# Nanobody substitutions at a helical site on Cas2

The target is Cas2, a CRISPR-associated endoribonuclease from Thermoprotei. The site is a helical surface where exposed leucines lie between acidic residues and a cluster of arginines.

Target sequence: MFLITNIIKVKSIKNIVKKYLVVYDITDDKVRLKVSSILKDSGGTRIQYSAFILEVDEDILNEILLRIRRIIGSEKGKVVAIPLCKRDYERMITILHNYYLPREDEVVI

Starting nanobody: QVQLQESGGGLVQAGSSLRLACAATGSSISTYAMGWYRQAPGKQRGMVAIIFRTGGTFYADSVKGRFTISRDNAKNTVYLQMNSLKPEDTATYYCHAERIRAGGIVFGGEEYWGQGTQVTVSS

In silico complex, binder last:
């Protein structure tokens, strides 16, 4: 039993899937669309027009963020990624008023 | 801190192959995205190929199918295999390492550059 528990722990922090809140503010419409497409294609769940939840390990998060950096290039923009523990995610507070997110098949600019 | 040293450049004829190597010292490259960039005189430095720490790769359209980036973390080395070379590939090739730092402003990140190696492709 102890040996099995140690083997499981050795499968390591780098392989642990976590939730990340990714928010961005990008001026150029075409660049913003490409960034949202990367986040969507990476399995992200859109929670606002410029905000996604990703469920990935740290290595994949780093790849996604570096791909986004290249898409932004020299354009004006800011991207923030915040790791979320399960408890903080479950306590998310949302206020909706006459607001609808685009459907999965809609283009968002 | 990572120090990067390129090698393997030279003068070759169009259609030839070259293999560039980038040896890293000071730290392991295992947590870095590694890349090759190139710059011809009077041009801006442009991305050629990137290999992420996941093993995922990304190539400039102009080199897809001809160039292959690889990494050997045990040897702390990154390679660029360049096949079917064209005169347009003539440039100084730079090795690059980058890593996004937690808790910092993402814009800069941690990055390092090599000094470059010249590749000249004659027609």

Every structure and binding outcome here is computed, and nothing has been measured. Numbering runs sequentially along each chain, without an antibody numbering scheme.

Initially, the nanobody's CDR2 covers target D59 through R67, CDR3 meets L65, L66, R69 and R70, and framework Y37 hydrogen-bonds to R70. Each round is compared with the baseline, the best design so far. Substituted positions always belong to the binder.

## Round 1

T to A at position 57 (CDR2) and E to A at 98 (CDR3) are predicted to destabilize the complex severely. No reliable pose emerges. T57 only grazes target R67, whereas E98 rests on L66 and forms salt bridges with R69 and R70. Losing that carboxylate is the likelier cause, though it is not isolated.

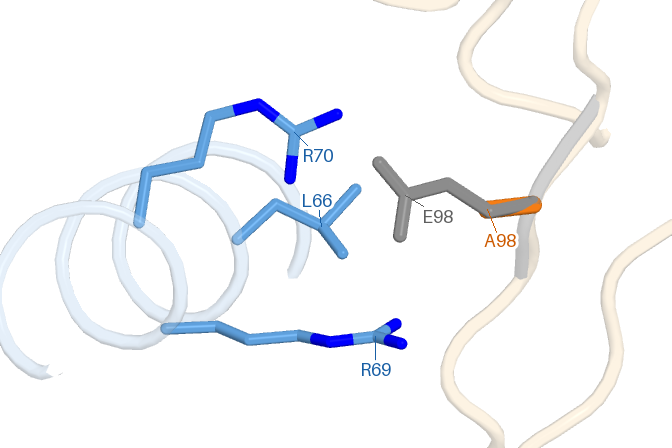
E to A at 98, overlaid on the earlier pose near target L66, R69 and R70, with the old side chain gray, the new orange and target residues blue. In every panel, a dashed line is a polar contact in that particular model; the text counts only contacts that most of the models share.

## Round 2

R to Q at position 53 (CDR2), with I to L at 100 (CDR3), leaves predicted stability about level. Q53 trades the salt bridge with target D59 for a hydrogen bond to N62, which may compensate. L100 still covers L65 and L66, and its backbone bonds to N62. Neither is kept.

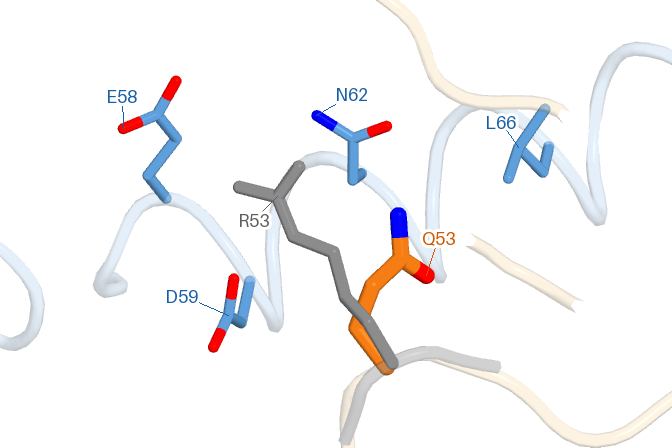
R to Q at 53, near target E58, D59, N62 and L66.

## Round 3

Changing T to F at position 54 (CDR2) and F to M at 107 (CDR3) is predicted to destabilize the complex badly. The placement becomes uncertain. F107 has no lasting contact to lose, but T54 fits against target D59 and I60 and hydrogen-bonds to E63. A phenyl ring cannot make that bond and may crowd the spot.

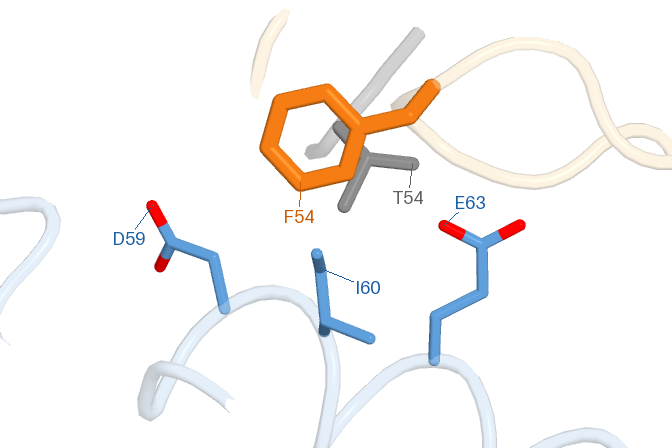
T to F at 54, near target D59, I60 and E63.

## Round 4

F to L at position 107 and E to L at 111, both in CDR3, make little predicted difference. L107 gains contact with target R69 and I72, while position 111 only skims R69 either way. Why the added contact brings no benefit is unclear, and the baseline stands.

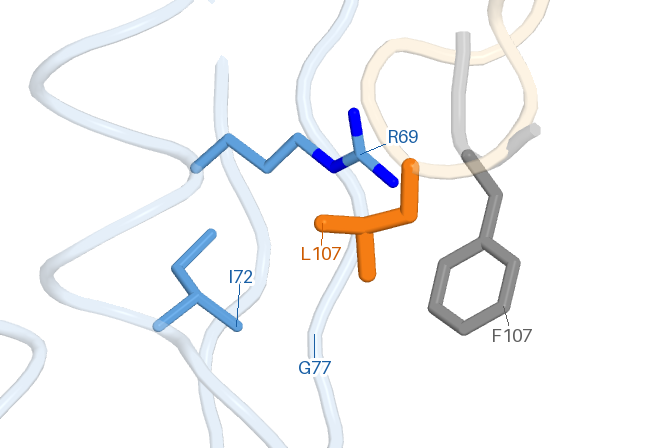
F to L at 107, near target R69, I72 and G77.

## Round 5

F to Y at position 52 (CDR2) is predicted to stabilize the complex. The ring stays against target E63 and L66, loses contact with R67, and gains a hydrogen bond to R70. Binder F107 also settles against R69. The added hydroxyl plausibly explains the gain, giving the arginine a partner while preserving the aromatic face. Y52 joins the baseline.

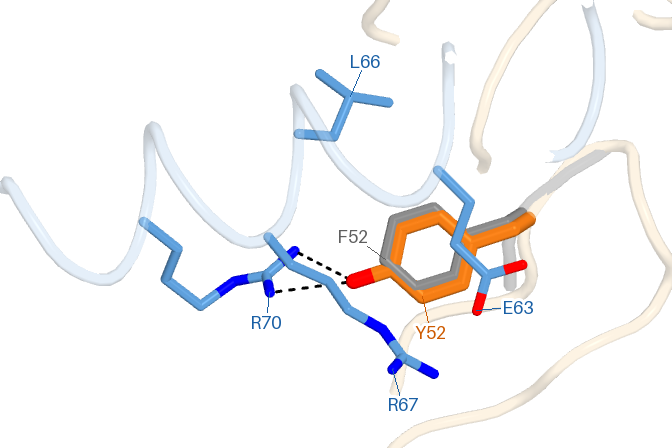
F to Y at 52, near target E63, L66, R67 and R70.

## Round 6

Y to F at position 52, with E to D at 98, is predicted to destabilize the complex greatly. No dependable pose remains. The reversal removes the hydroxyl that bonds to target R70, but F52 supported a pose in the starting design. Suspicion therefore falls on aspartate, which keeps the charge yet may be too short to reach R69 and R70.

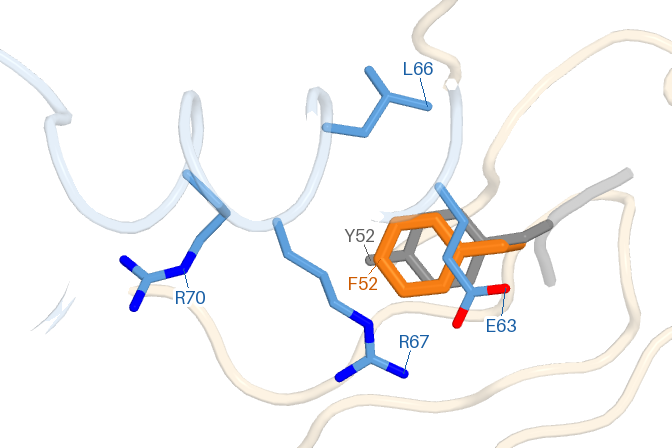
Y to F at 52, near target E63, L66, R67 and R70.

## Round 7

With I to Q at position 100, the prediction is a sharply destabilized complex. The binder cannot be placed with confidence. Baseline I100 lies on target L65 and L66, with its backbone bonded to N62. A polar amide is probably a poor cover for those leucines.

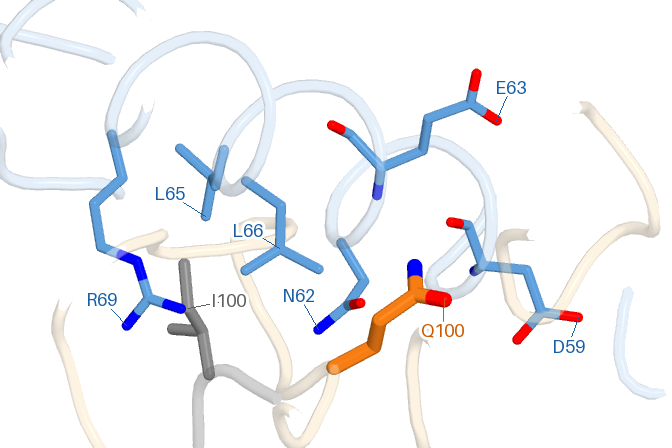
I to Q at 100, overlaid on the earlier pose near target D59, N62, E63, L65, L66 and R69.

## Round 8

Together, F to E at position 58 (CDR2) and G to L at 109 (CDR3) are predicted to stabilize the complex. F58 has no consistent partner, whereas binder E58 forms salt bridges with target R67 and R70. L109 lies against R69, which glycine only brushes. Charge pairing and added packing could both contribute, and both substitutions carry forward.

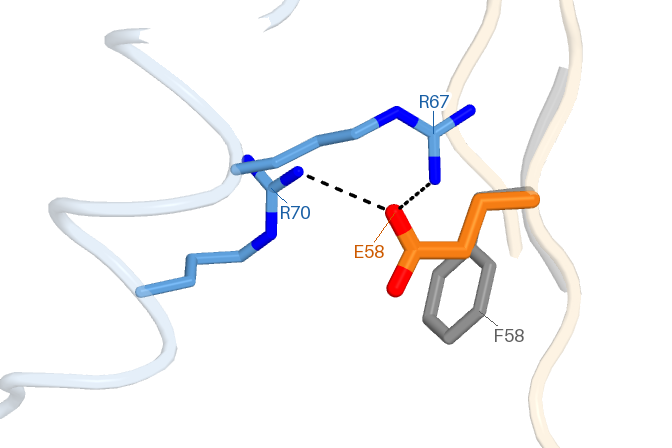
F to E at 58, near target R67 and R70.

## Round 9

Y to M at position 52 plus T to E at 57 is predicted to destabilize the complex substantially. M52 retains only target E63, giving up L66, R67 and the bond to R70, while E57 finds no stable partner. Binder T54 shifts from I60 toward E63, and both R53 and I100 lose interactions with N62. This suggests the ring helps seat the surrounding loops, although E57 may share the blame.

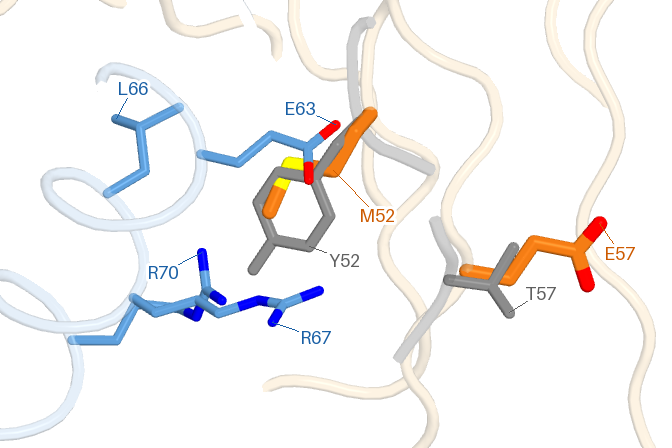
Y to M at 52 and T to E at 57, near target E63, L66, R67 and R70.

## Round 10

I to L at position 100 leaves the complex about as stable in the prediction. Leucine covers target L65 and L66 without the backbone bond to N62, suggesting that hydrophobic contact matters more. The baseline keeps I100.

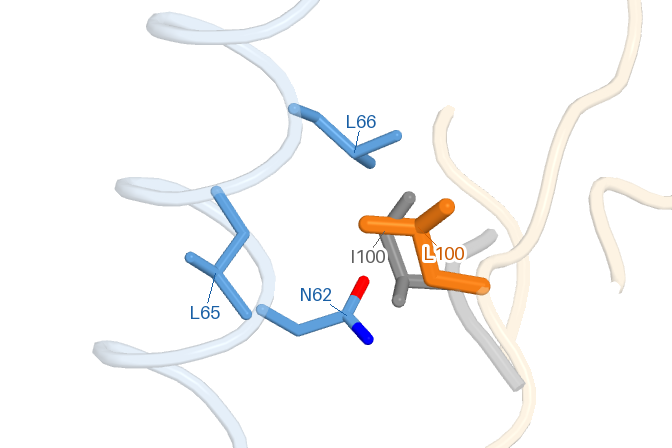
I to L at 100, near target N62, L65 and L66.

## Round 11

R to K at position 53 and I to F at 100 are predicted to be roughly neutral. K53 preserves the salt bridge with target D59 but leaves N62. F100 also releases N62 while extending from the leucines to R69. Binder M47 gains contact with R70 as E98 loses its salt bridge there. These shifts may cancel, and neither substitution is adopted.

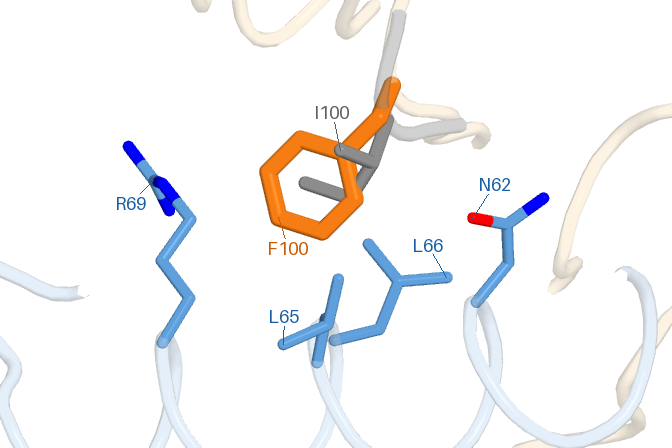
I to F at 100, near target N62, L65, L66 and R69.

## Round 12

Pairing E to R at position 58 with I to V at 100 is predicted to destabilize the complex. V100 keeps isoleucine's contacts, but R58 forfeits the salt bridges to target R67 and R70 and puts positive charge beside R67. The charge reversal looks like the main cost.

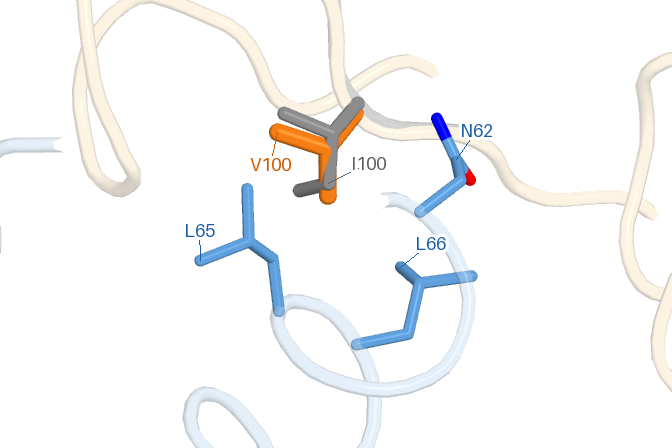
I to V at 100, near target N62, L65 and L66.

## Round 13

Y to Q at position 52 and R to Y at 53 are predicted to destabilize the complex heavily. No trustworthy pose results. The pair removes both the ring over target L66 and the charge facing D59. Since Q53 was tolerated in round 2, losing the ring or crowding position 53 seems more likely to matter than losing the charge.

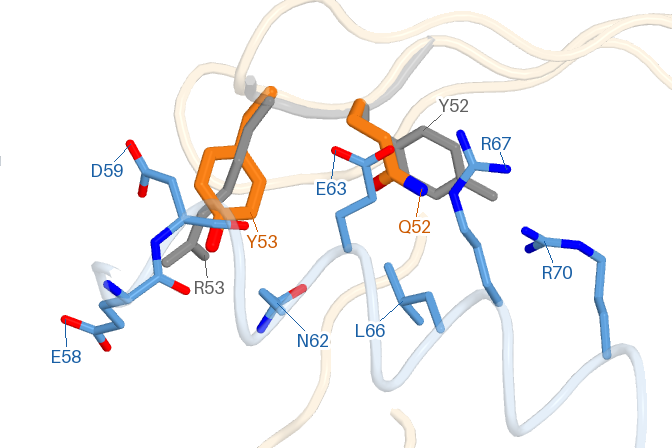
Y to Q at 52 and R to Y at 53, overlaid on the earlier pose near target E58, D59, N62, E63, L66, R67 and R70.

## Round 14

G to S at position 56 (CDR2), alongside F to N at 107, is predicted to stabilize the complex. Serine turns a marginal contact with target E63 into a hydrogen bond, while N107 gives up phenylalanine's contact with R69. The new bond may help, as may removing a greasy ring, but the effects cannot be separated. Both enter the baseline.

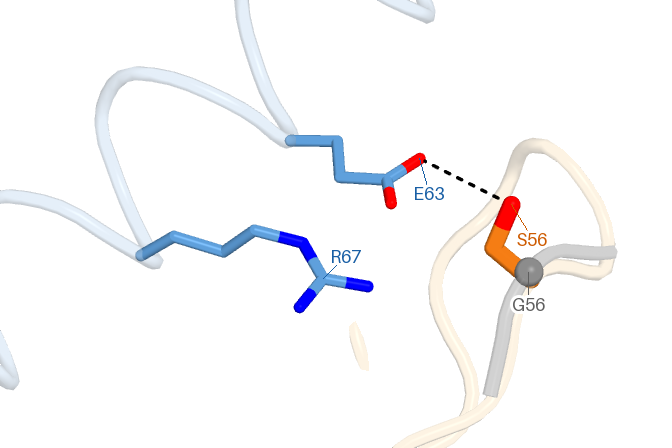
G to S at 56, near target E63 and R67.

## Round 15

Predicted stability hardly moves with T to D at position 31 (CDR1) and I to L at 100. D31 loses threonine's faint contact with target K14, so no salt bridge forms. L100 again covers L65 and L66 without bonding to N62. Neither is retained.

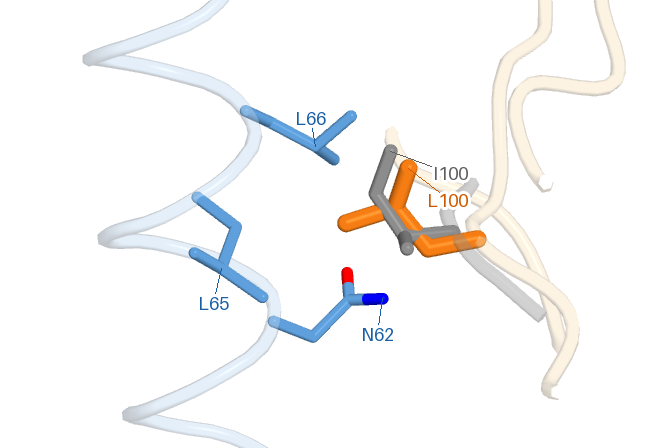
I to L at 100, near target N62, L65 and L66.

## Round 16

Y to F at position 52, combined with E to Y at 58, is predicted to destabilize the complex. F52 stays against target E63, L66 and R67 but cannot hydrogen-bond to R70. Y58 merely grazes E63 and R67 in place of the salt bridges. The arginines lose polar partners from both positions, which probably explains the decline.

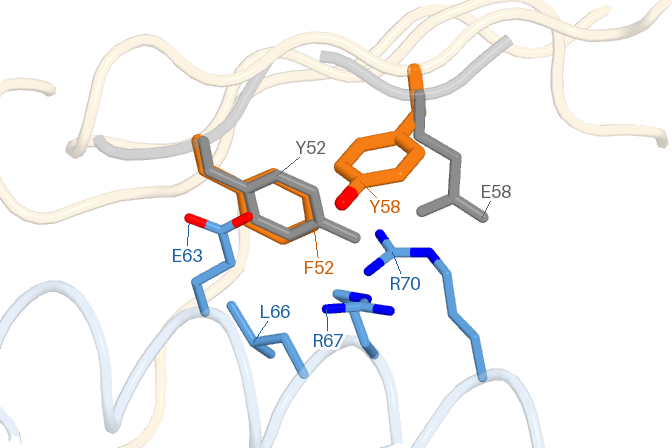
Y to F at 52 and E to Y at 58, near target E63, L66, R67 and R70.

## Round 17

I to L at position 100, alone on this baseline, gives essentially unchanged predicted stability. Leucine touches target N62, L65 and L66 without the backbone bond. The isomers appear interchangeable here, and I100 stays.

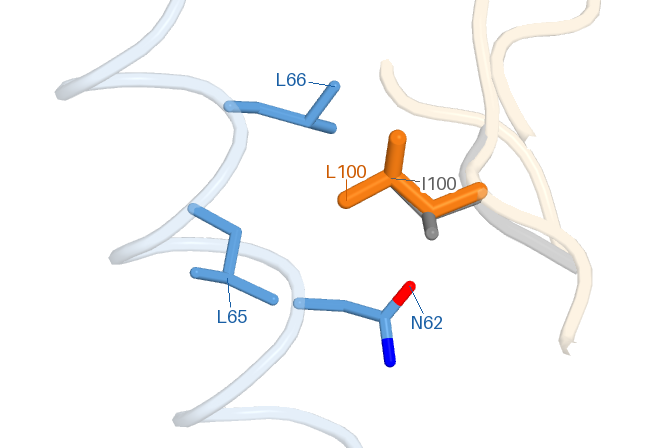
I to L at 100, with the old binder overlaid on the new pose near target N62, L65 and L66.

## Round 18

T to H at position 54 and L to I at 109 have no clear effect on predicted stability. I109 still meets target R69, while H54 keeps D59 but loses I60 and the bond to E63. Binder Y52 loses contact with R67, R53 loses packing against D59, and I100 loses its bond to N62. The contacts do not explain this tolerance, and the baseline is unchanged.

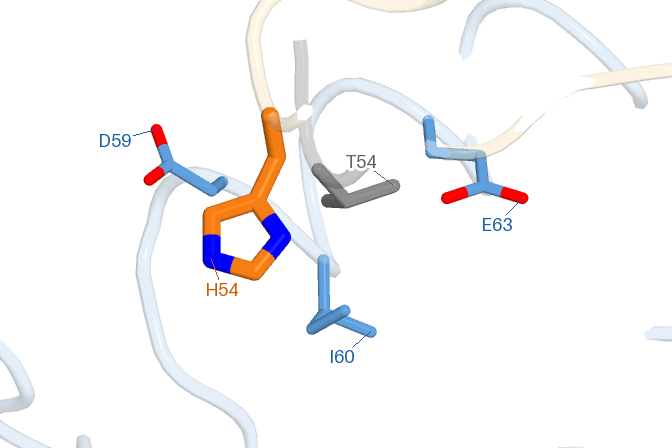
T to H at 54, near target D59, I60 and E63.

## The best design

The round 14 design is best overall, carrying Y52, S56, E58, N107 and L109. It is predicted to form a far more stable complex than the start, with moderate confidence in the interface. Its model also shows salt bridges from binder R53 to target E58 and from binder E111 to target R69.

Final nanobody: QVQLQESGGGLVQAGSSLRLACAATGSSISTYAMGWYRQAPGKQRGMVAIIYRTGSTEYADSVKGRFTISRDNAKNTVYLQMNSLKPEDTATYYCHAERIRAGGIVNGLEEYWGQGTQVTVSS

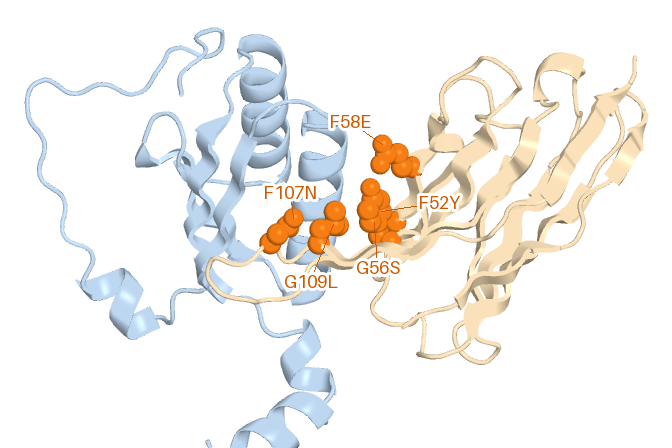
The final complex, with the target pale blue, the binder pale orange and side chains that differ from the start as orange spheres.

## What this target wants

The predictions favor a hydrophobic center with matched polar edges. Binder position 100 needs a nonpolar side chain over target L65 and L66, with isoleucine and leucine equally suitable. Position 52 does best as tyrosine, covering L66 while bonding to R70. Glutamates at binder positions 58 and 98 suit the R67, R69 and R70 cluster, with leucine or isoleucine at 109 alongside R69.

On the acidic side, small hydroxyl residues at binder positions 54 and 56 suit target E63, although H54 is tolerated. Position 53 accepts arginine, lysine or glutamine near D59.

The clearest thing to avoid is glutamine at 100. Evidence from paired substitutions also argues against removing the ring at 52, shortening E98, replacing the acid at 58 with arginine or tyrosine, and putting tyrosine at 53 or phenylalanine at 54.